Side-chain changes in a minibinder against septicolysin

The chemical problem at this site on the bacterial protein septicolysin was its mixed character. Leucines and a tryptophan lay on a mostly helical surface among acidic and basic side chains, so a binder had to meet hydrophobic groups and charges of both signs within a short distance.

Target sequence: MKLAEALLLRADLQKKLASLKERIAQSAVVQQGDKPHEDPNKLLSEAAGVLDQLEKLLFQINEANLQHKLKDGRPLTKALAQRDALAMRHSVLEAAIGGAKKPPERYGLKEIKWVAKVNVQKLQKQADDLSKQLRVLNGAIQEANWKIEL

Starting minibinder, 90 residues: GLRELFDAALEYLGFKSGEEMAELAEEIEESQDEVNEEAEAAGHDIGSETVEETSARLARILIRATLRFARRHGKDTGPFLAAVRRIQAQ

Folding the sequences together gives this model.
């Protein structure tokens, strides 16, 4: 199994679990005299099976990440951490940029303006640079994912 | 199976850069959301799928993503569709 295939299966198991959790919550209690659309105990059994599969797959993915490197010789685990950090750094900048975009508020004839406390133009340039770095790094990671066998 | 489809997609697309591989990965994510939504709208219970049903759905996701990527980049989809038919005939 290719690492890319394993990652697709992991994403699918996570989505199945999220759906099952929501359906269990909706079916766990009913008004007296009603019955749920689905049997919550059957859904719990299905979720247990998904969780067992996910546990095994997560171990296999972690083991593969530890054993392999990118073409540049960087450990795959380091590259993954760097990608996560770049995404988080980008997200922080986007929060600051988004927070600075408040319109004026008017109370009767009085207008109260918002004053930006950050340099939006500088932050936008930094966010654009991080996005480029993220694309490049993610490209290297994806290339490795298609080549690595579990 | 799904492994053979992954290999066929990689060979067919002939990526020149990791950026193109990352673009395909994004297309796979979008296609997964769409295929899963379509399955749920049709009354299919994804949570209770057999291994075979899951594999078939994941194959549809990969095929959709590869075809969309190919069309966006002006590639002839005939060779990939032929590869899909060969793999599914096994």
């Amino acid at each position: 199994m290719k690492l890319a295939e394993a990652l697709l299966l992991r994403a699918d198991l996570q989505k199945k679990l999220a759906s099952l959790k929501e359906r269990i919550a909706q079916s766990a209690v009913v008004q007296q005299g009603d019955k749920p659309h689905e049997d919550p105990n059957k859904l719990l059994s299905e979720a247990a099976g998904v969780l067992d599969q996910l546990e095994k797959l997560l171990f296999q993915i972690n083991e593969a990440n530890l054993q392999h490197k990118l073409k540049d010789g960087r450990p795959l685990t380091k590259a993954l951490a760097q990608r996560d950090a770049l995404a988080m750094r980008h997200s922080v900048l986007e929060a600051a940029i988004g927070g600075a975009k408040k319109p004026p508020e008017r109370y009767g004839l009085k207008e109260i303006k918002w004053v930006a406390k950050v340099n939006v133009q500088k932050l936008q340039k930094q966010a654009d640079d991080l996005s480029k770095q993220l694309r490049v790094l993610n490209g290297a990671i994806q290339e490795a994912n298609w080549k690595i066998e579990l | 199976g799904l492994r053979e489809l992954f290999d066929a997609a990689l060979e067919y697309l002939g990526f020149k850069s990791g950026e193109e591989m990352a673009e395909l990965a994004e297309e796979i994510e979008e296609s997964q959301d769409e295929v899963n939504e379509e399955a749920e709208a049709a009354g299919h219970d994804i949570g209770s799928e057999t291994v075979e049903e899951t594999s078939a759905r994941l194959a549809r996701i990969l095929i959709r993503a590869t075809l969309r990527f190919a069309r966006r980049h002006g590639k002839d989809t005939g060779p990939f569709l032929a590869a899909v038919r060969r793999i599914q005939a096994q």

All structures and binding effects here were computed, and only experiments could confirm them. Each variant was ranked against the reference, meaning the best design up to that point, initially the starting sequence.

The first variant carried L2A, in binder helix 1, where the leucine had rested against target E5. My guess from the modelling was that L2A weakened binding. The alanine kept no steady hold on the target, and binder Q32 also lost its packing on target K15. A methyl group was probably too short to cover the surface that leucine had reached.

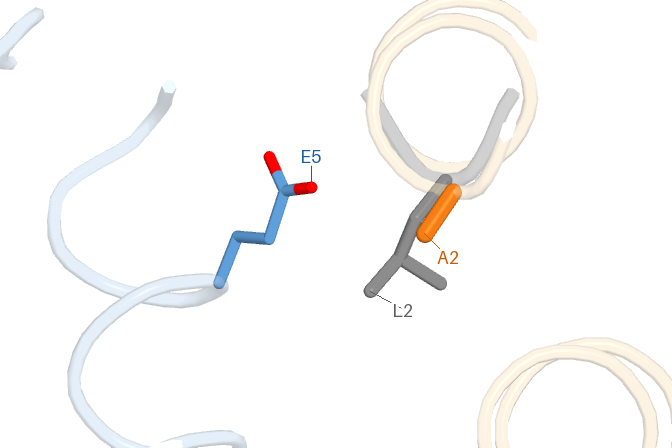
L2A beside target E5, with the old side chain in gray, the new one in orange and the target in blue. Only one of the repeated predictions is pictured each time, with dashes for its possible hydrogen bonds; a bond that most other predictions lack is treated as absent in the text.

Further along helix 1, F6H replaced a phenylalanine seated among target A4, E5, L8 and W146. When assessed, this binder was predicted to underperform the reference by a wide margin. It could not be placed reliably on the target. I inferred that the smaller, more polar imidazole was a poor substitute for a phenyl ring against this largely nonpolar patch.

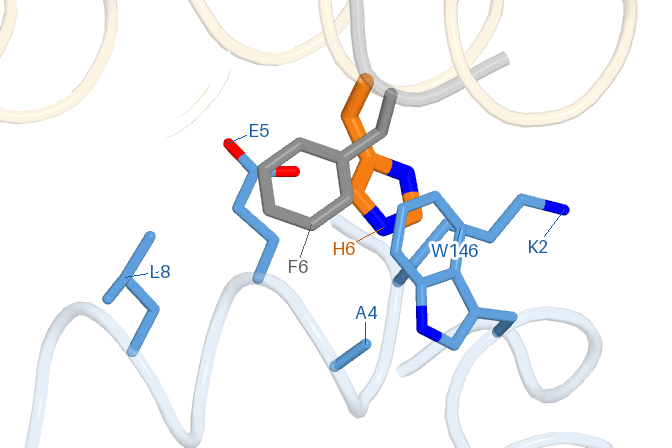
F6H with target K2, A4, E5, L8 and W146.

A22Q lengthened a helix 2 alanine that had touched target N138. With A22Q, predicted binding held about steady, and the change was not kept. The glutamine still met N138 and added packing and a hydrogen bond to target Q142, while binder R3 came near the like charge of target K2. The new bond may only have repaid the cost of ordering and desolvating a flexible amide.

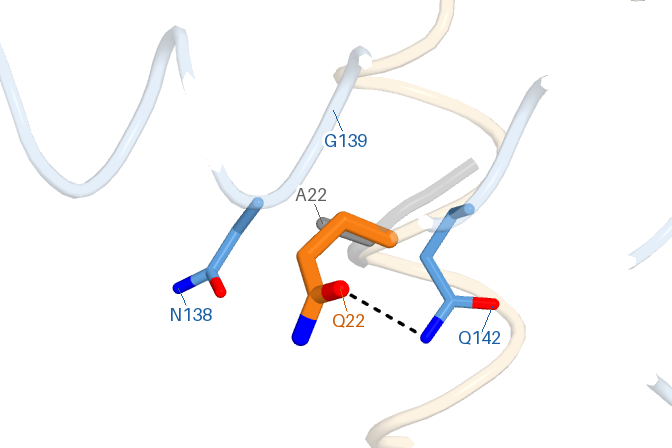
A22Q near target N138, G139 and Q142.

E49K reversed a charge in the binder loop between helices 2 and 3, where the glutamate had formed a salt bridge with target K16. In silico, the change lowered affinity for the target. No dependable bound arrangement emerged, but the likely cause was the exchange of an attractive ion pair for repulsion between lysines.

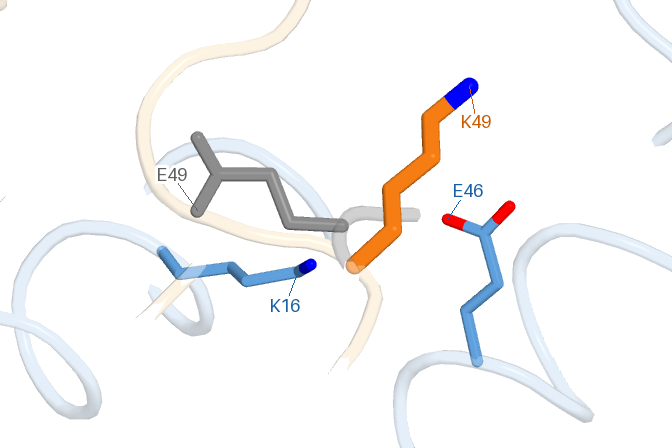
E49K with target K16 and E46.

G18N added a side chain in helix 2, at a glycine that had only grazed target G139. My reading of the prediction was that G18N weakened binding. The variant's position on the target was uncertain. Glycine facing glycine lets helices approach closely, so there may have been too little room for asparagine.

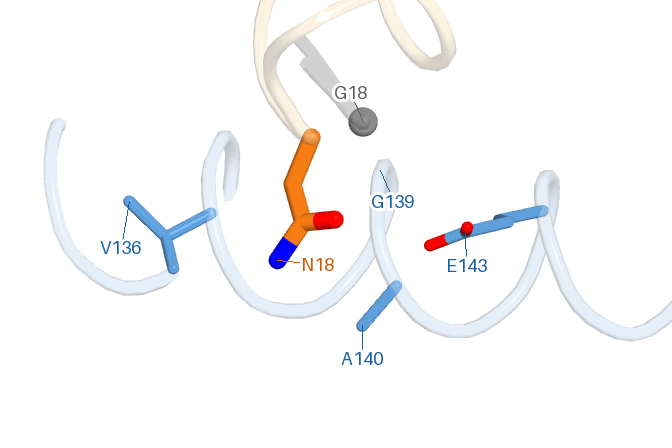
G18N near target V136, G139, A140 and E143.

In helix 3, L58Y changed a leucine that had lain against target L8, L9 and D12. On assessment, the modelled binder fell short of the reference. Its contacts could not be assigned with confidence. A long, rigid aromatic side chain plausibly fitted this space less well than the branched leucine.

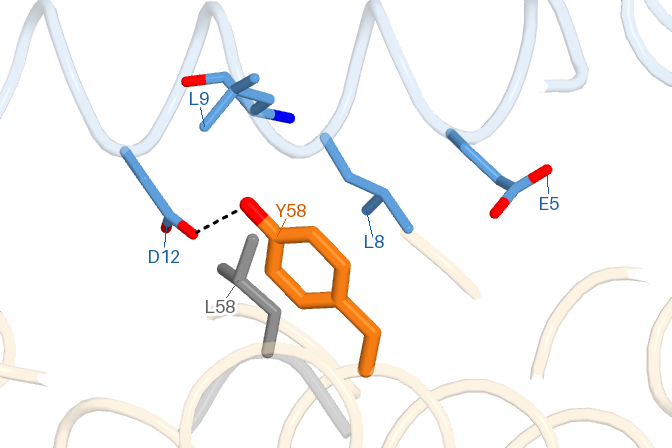
L58Y with target E5, L8, L9 and D12.

E19W replaced a helix 2 glutamate that had been salt-bridged to target R135. With E19W, computed binding stayed much the same, and the starting design remained the reference. The tryptophan packed against R135 in place of the ion pair. Aromatic rings can lie favorably along arginine, so this may have been an even trade, or the position may simply have contributed little.

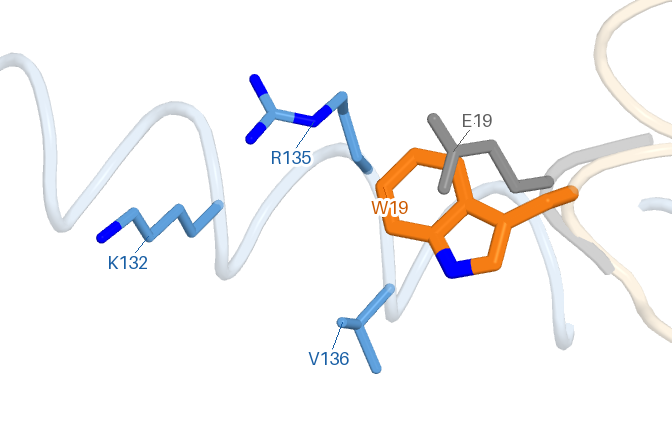
E19W near target K132, R135 and V136.

M21Y, also in helix 2, changed a methionine that had leaned on target Q142 and E143. In silico, M21Y raised affinity, and this variant became the reference. The tyrosine kept those contacts and also reached target W146, while binder D45 no longer sat close to the like charge of target E46. The broad ring probably extended the nonpolar cover that binder F6, L10 and L24 already gave the tryptophan.

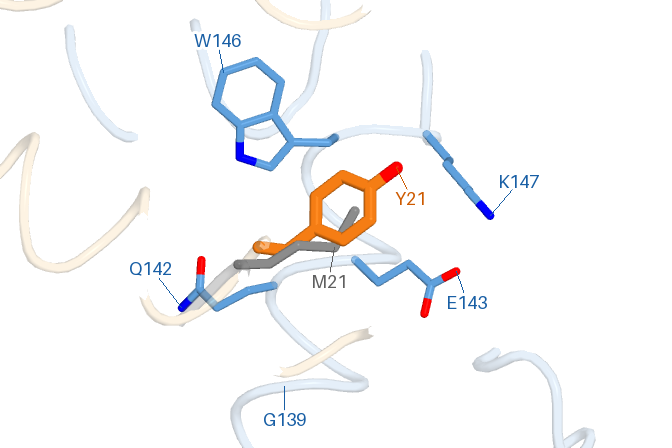
M21Y with target G139, Q142, E143, W146 and K147.

Y21H/L62Y altered that tyrosine, with its contacts to target Q142, E143 and W146, together with a helix 3 leucine that had just brushed W146. My guess from the calculation was that the pair greatly weakened binding. No trustworthy complex was obtained. Histidine may have covered the tryptophan poorly, or the added tyrosine may have crowded its surroundings, but the effects could not be separated.

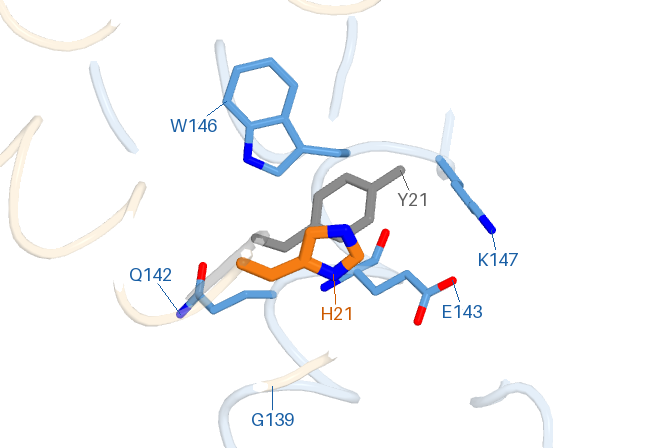
Y21H, with the variant laid onto the earlier design's pose, near target Q142, E143 and W146.

E49R returned to the loop glutamate that paired with target K16. Once assessed, the binder was predicted to underperform the reference. The arginine found a salt bridge with target E38 but lay near the positive target R23. Binder T54 lost its hydrogen bond to K16, and binder R57 no longer sat near that lysine. Together with E49K, this suggested that an acid facing K16 was worth more than a new ion pair elsewhere.

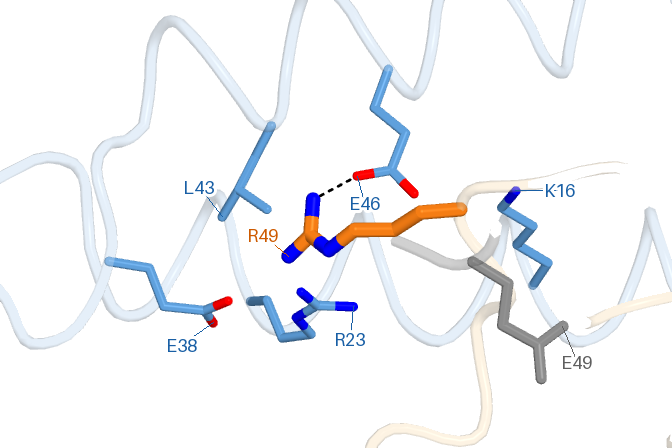
E49R with target K16, R23, E38, L43 and E46.

R57G removed a helix 3 arginine that had formed a salt bridge with target D12 while lying near the like charge of target K16. With R57G, predicted binding weakened sharply. The glycine made no lasting target contact. Losing the bridge apparently outweighed any relief from repulsion, and glycine may also have loosened the helix.

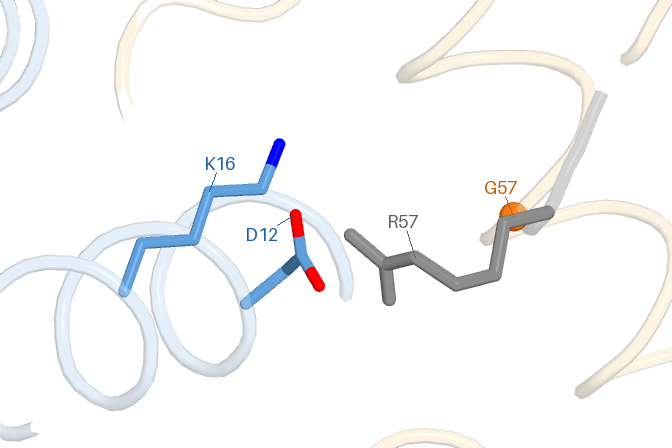
R57G beside target D12 and K16.

S17E changed a loop serine just before helix 2, which had made only glancing contact with target E143. In silico, affinity rose, and S17E joined M21Y in the reference. The glutamate had no steady partner on the target, so the contacts did not explain the gain. An acid near the start of a helix can stabilize it, which was one untested possibility.

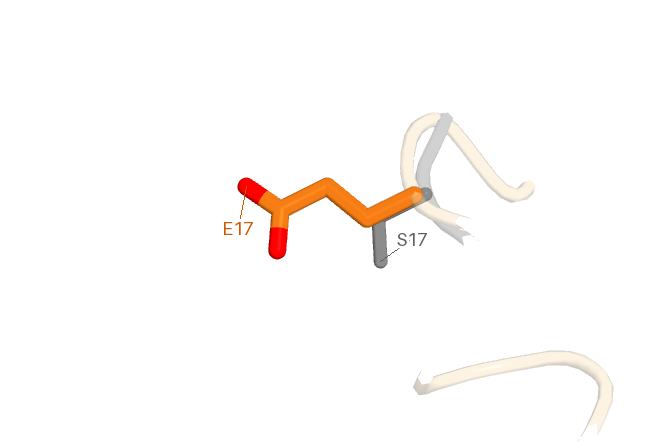
S17E, with no target residue close enough to be drawn.

Y21I/S48K replaced the tyrosine lying on target Q142, E143 and W146, along with a loop serine at the fringe of target E46. I took the prediction to mean that binding was much weaker. The model gave no reliable placement for this variant. The shorter, beta-branched isoleucine may have failed to reach the tryptophan, although the lysine's share of the loss was unknown.

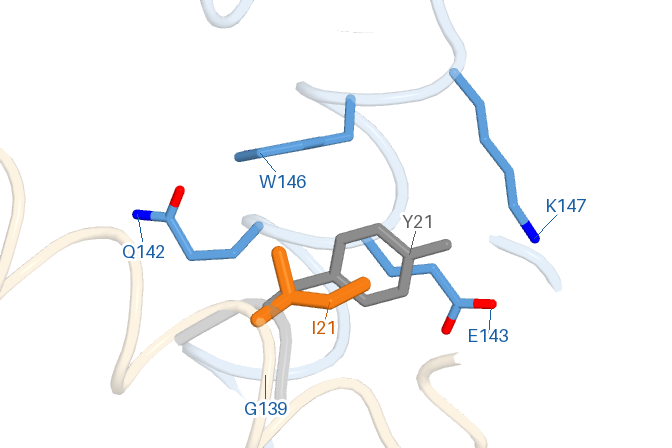
Y21I with target G139, Q142, E143, W146 and K147.

L58F revisited the helix 3 leucine that sat on target L8, L9 and D12. Assessed computationally, the binder fell far behind the reference. Phenylalanine touched the same residues, but the surrounding contacts shifted. Binder F6 lost target L8, binder Q32 moved from target K15 to L8, and binder I28 gained target W146. As with tyrosine, the ring probably did not fit the leucine's space, and here it seemed to disturb the neighboring packing.

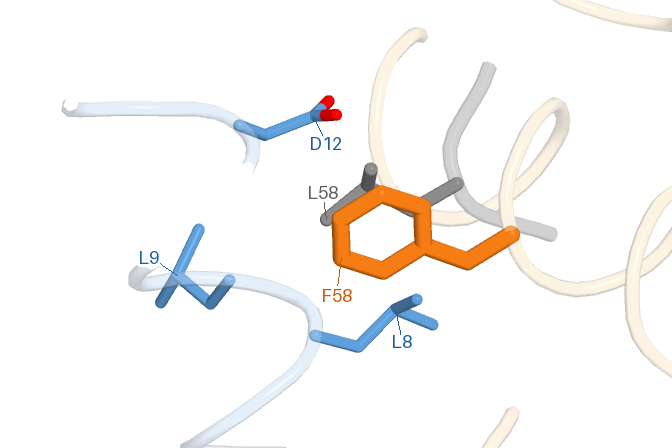
L58F against target L8, L9 and D12.

Y21S changed only the helix 2 tyrosine that covered target Q142, E143 and W146. With Y21S, modelled binding dropped steeply. The bound geometry was left unresolved. Serine offered a hydroxyl without a ring, so the result pointed to the size and aromatic surface of tyrosine as its useful features, consistent with the methionine, histidine and isoleucine versions.

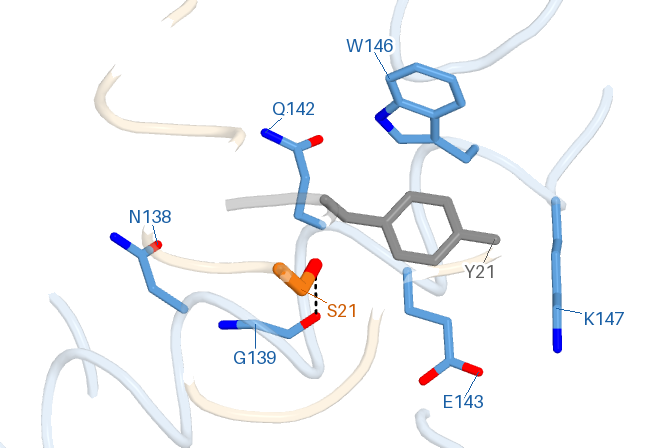
Y21S near target N138, Q142, E143 and W146.

R3S shortened a helix 1 arginine that had lightly touched target M1 and E5. In silico, R3S increased affinity, and it was carried into the reference. The serine formed a hydrogen bond with target E5. A short polar group probably made this contact at less cost in flexibility than a long arginine, and removing a positive charge from the neighborhood of target K2 may also have helped.

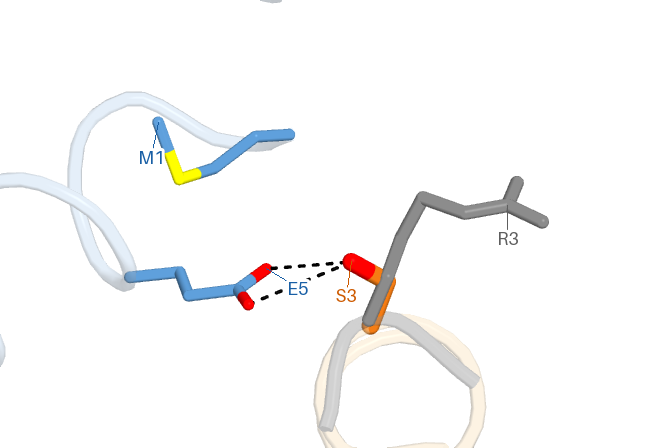
R3S beside target M1 and E5.

E27L/G47A combined changes at a helix 2 glutamate without a steady target contact and a loop glycine that had skimmed target R23 and E46. My guess from the model was that the pair strengthened binding, and both changes entered the reference. The leucine stayed clear of the target, whereas the alanine packed against target L20. Binder D45 also lay near the like charge of target E38. The added nonpolar contact was a plausible cause, but leucine might have stabilized its helix, and neither change was tested alone.

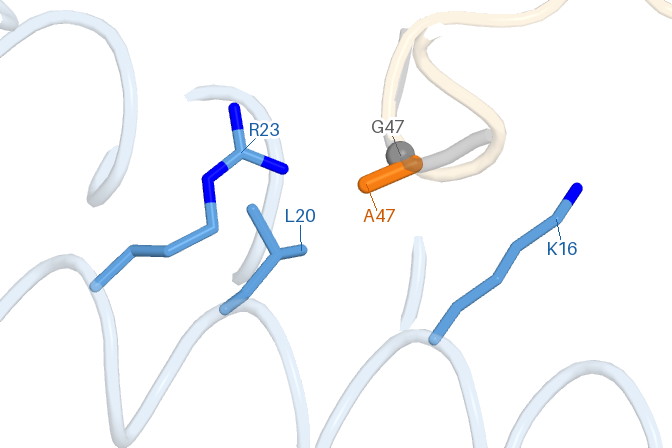
G47A with target K16, L20 and R23.

D45E lengthened a loop aspartate that had bridged to target R23 while sitting close to the acidic target E38. When assessed, the binder was predicted to perform about like the reference, and the change was not kept. Glutamate retained both the salt bridge and the nearby like charge, and binder S48 gained a hydrogen bond to target E46. The position seemed to tolerate either length of acid.

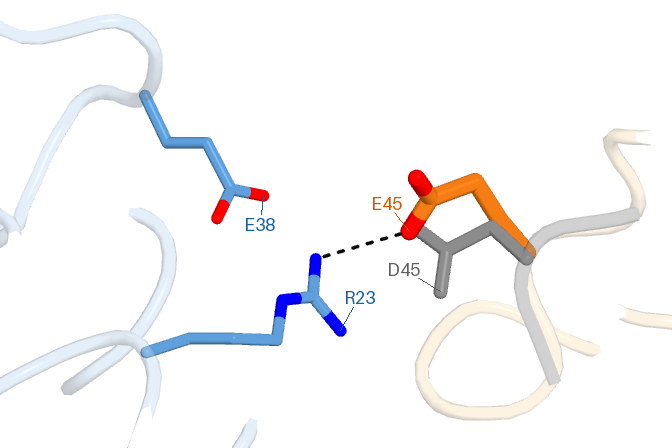
D45E beside target R23 and E38.

The best design of the series carried R3S/S17E/M21Y/E27L/G47A. It ranked far above the start in predicted binding, and its interface was modelled with confidence.

Final sequence: GLSELFDAALEYLGFKEGEEYAELAELIEESQDEVNEEAEAAGHDIASETVEETSARLARILIRATLRFARRHGKDTGPFLAAVRRIQAQ

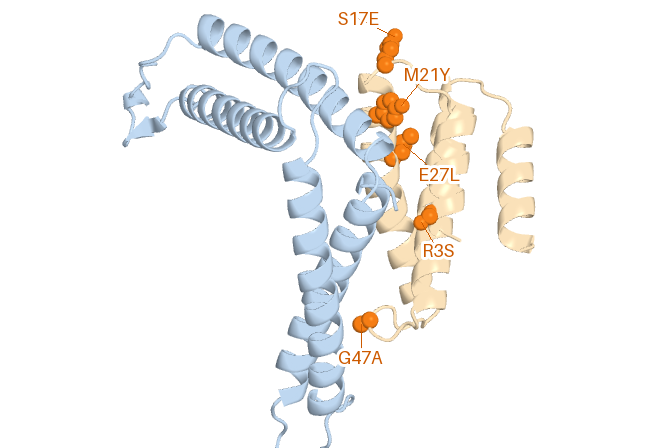
The whole final complex, with the target in pale blue, the binder in pale orange and the side chains that differ from the start as orange spheres.

Overall, the predictions favored a closely fitted nonpolar cover over target L8, L9 and W146. On the binder, this meant phenylalanine at position 6, tyrosine at 21 and leucine at 58, with another leucine at 2 against target E5. Shape mattered as well as hydrophobicity, since an aromatic ring was preferred at 21 but disfavored at 58. Binder L10, L24 and I28 also lay on this patch, though they were never varied.

Around that cover, the predictions favored complementary charges, with binder E49 facing target K16, binder R57 facing target D12, and either acid at binder position 45 facing target R23. They also favored a small hydrogen-bonding residue at binder position 3, glutamate at 17 for reasons the contacts left unclear, and leucine at 27 together with alanine at 47. Positions 19 and 22 accepted the larger residues tried, without a clear gain. The changes to avoid, by these predictions, were a positive charge at 49, glycine at 57, aromatic bulk at 58, asparagine in place of the glycine at 18, and smaller or more polar replacements for the packing residues at 2, 6 and 21.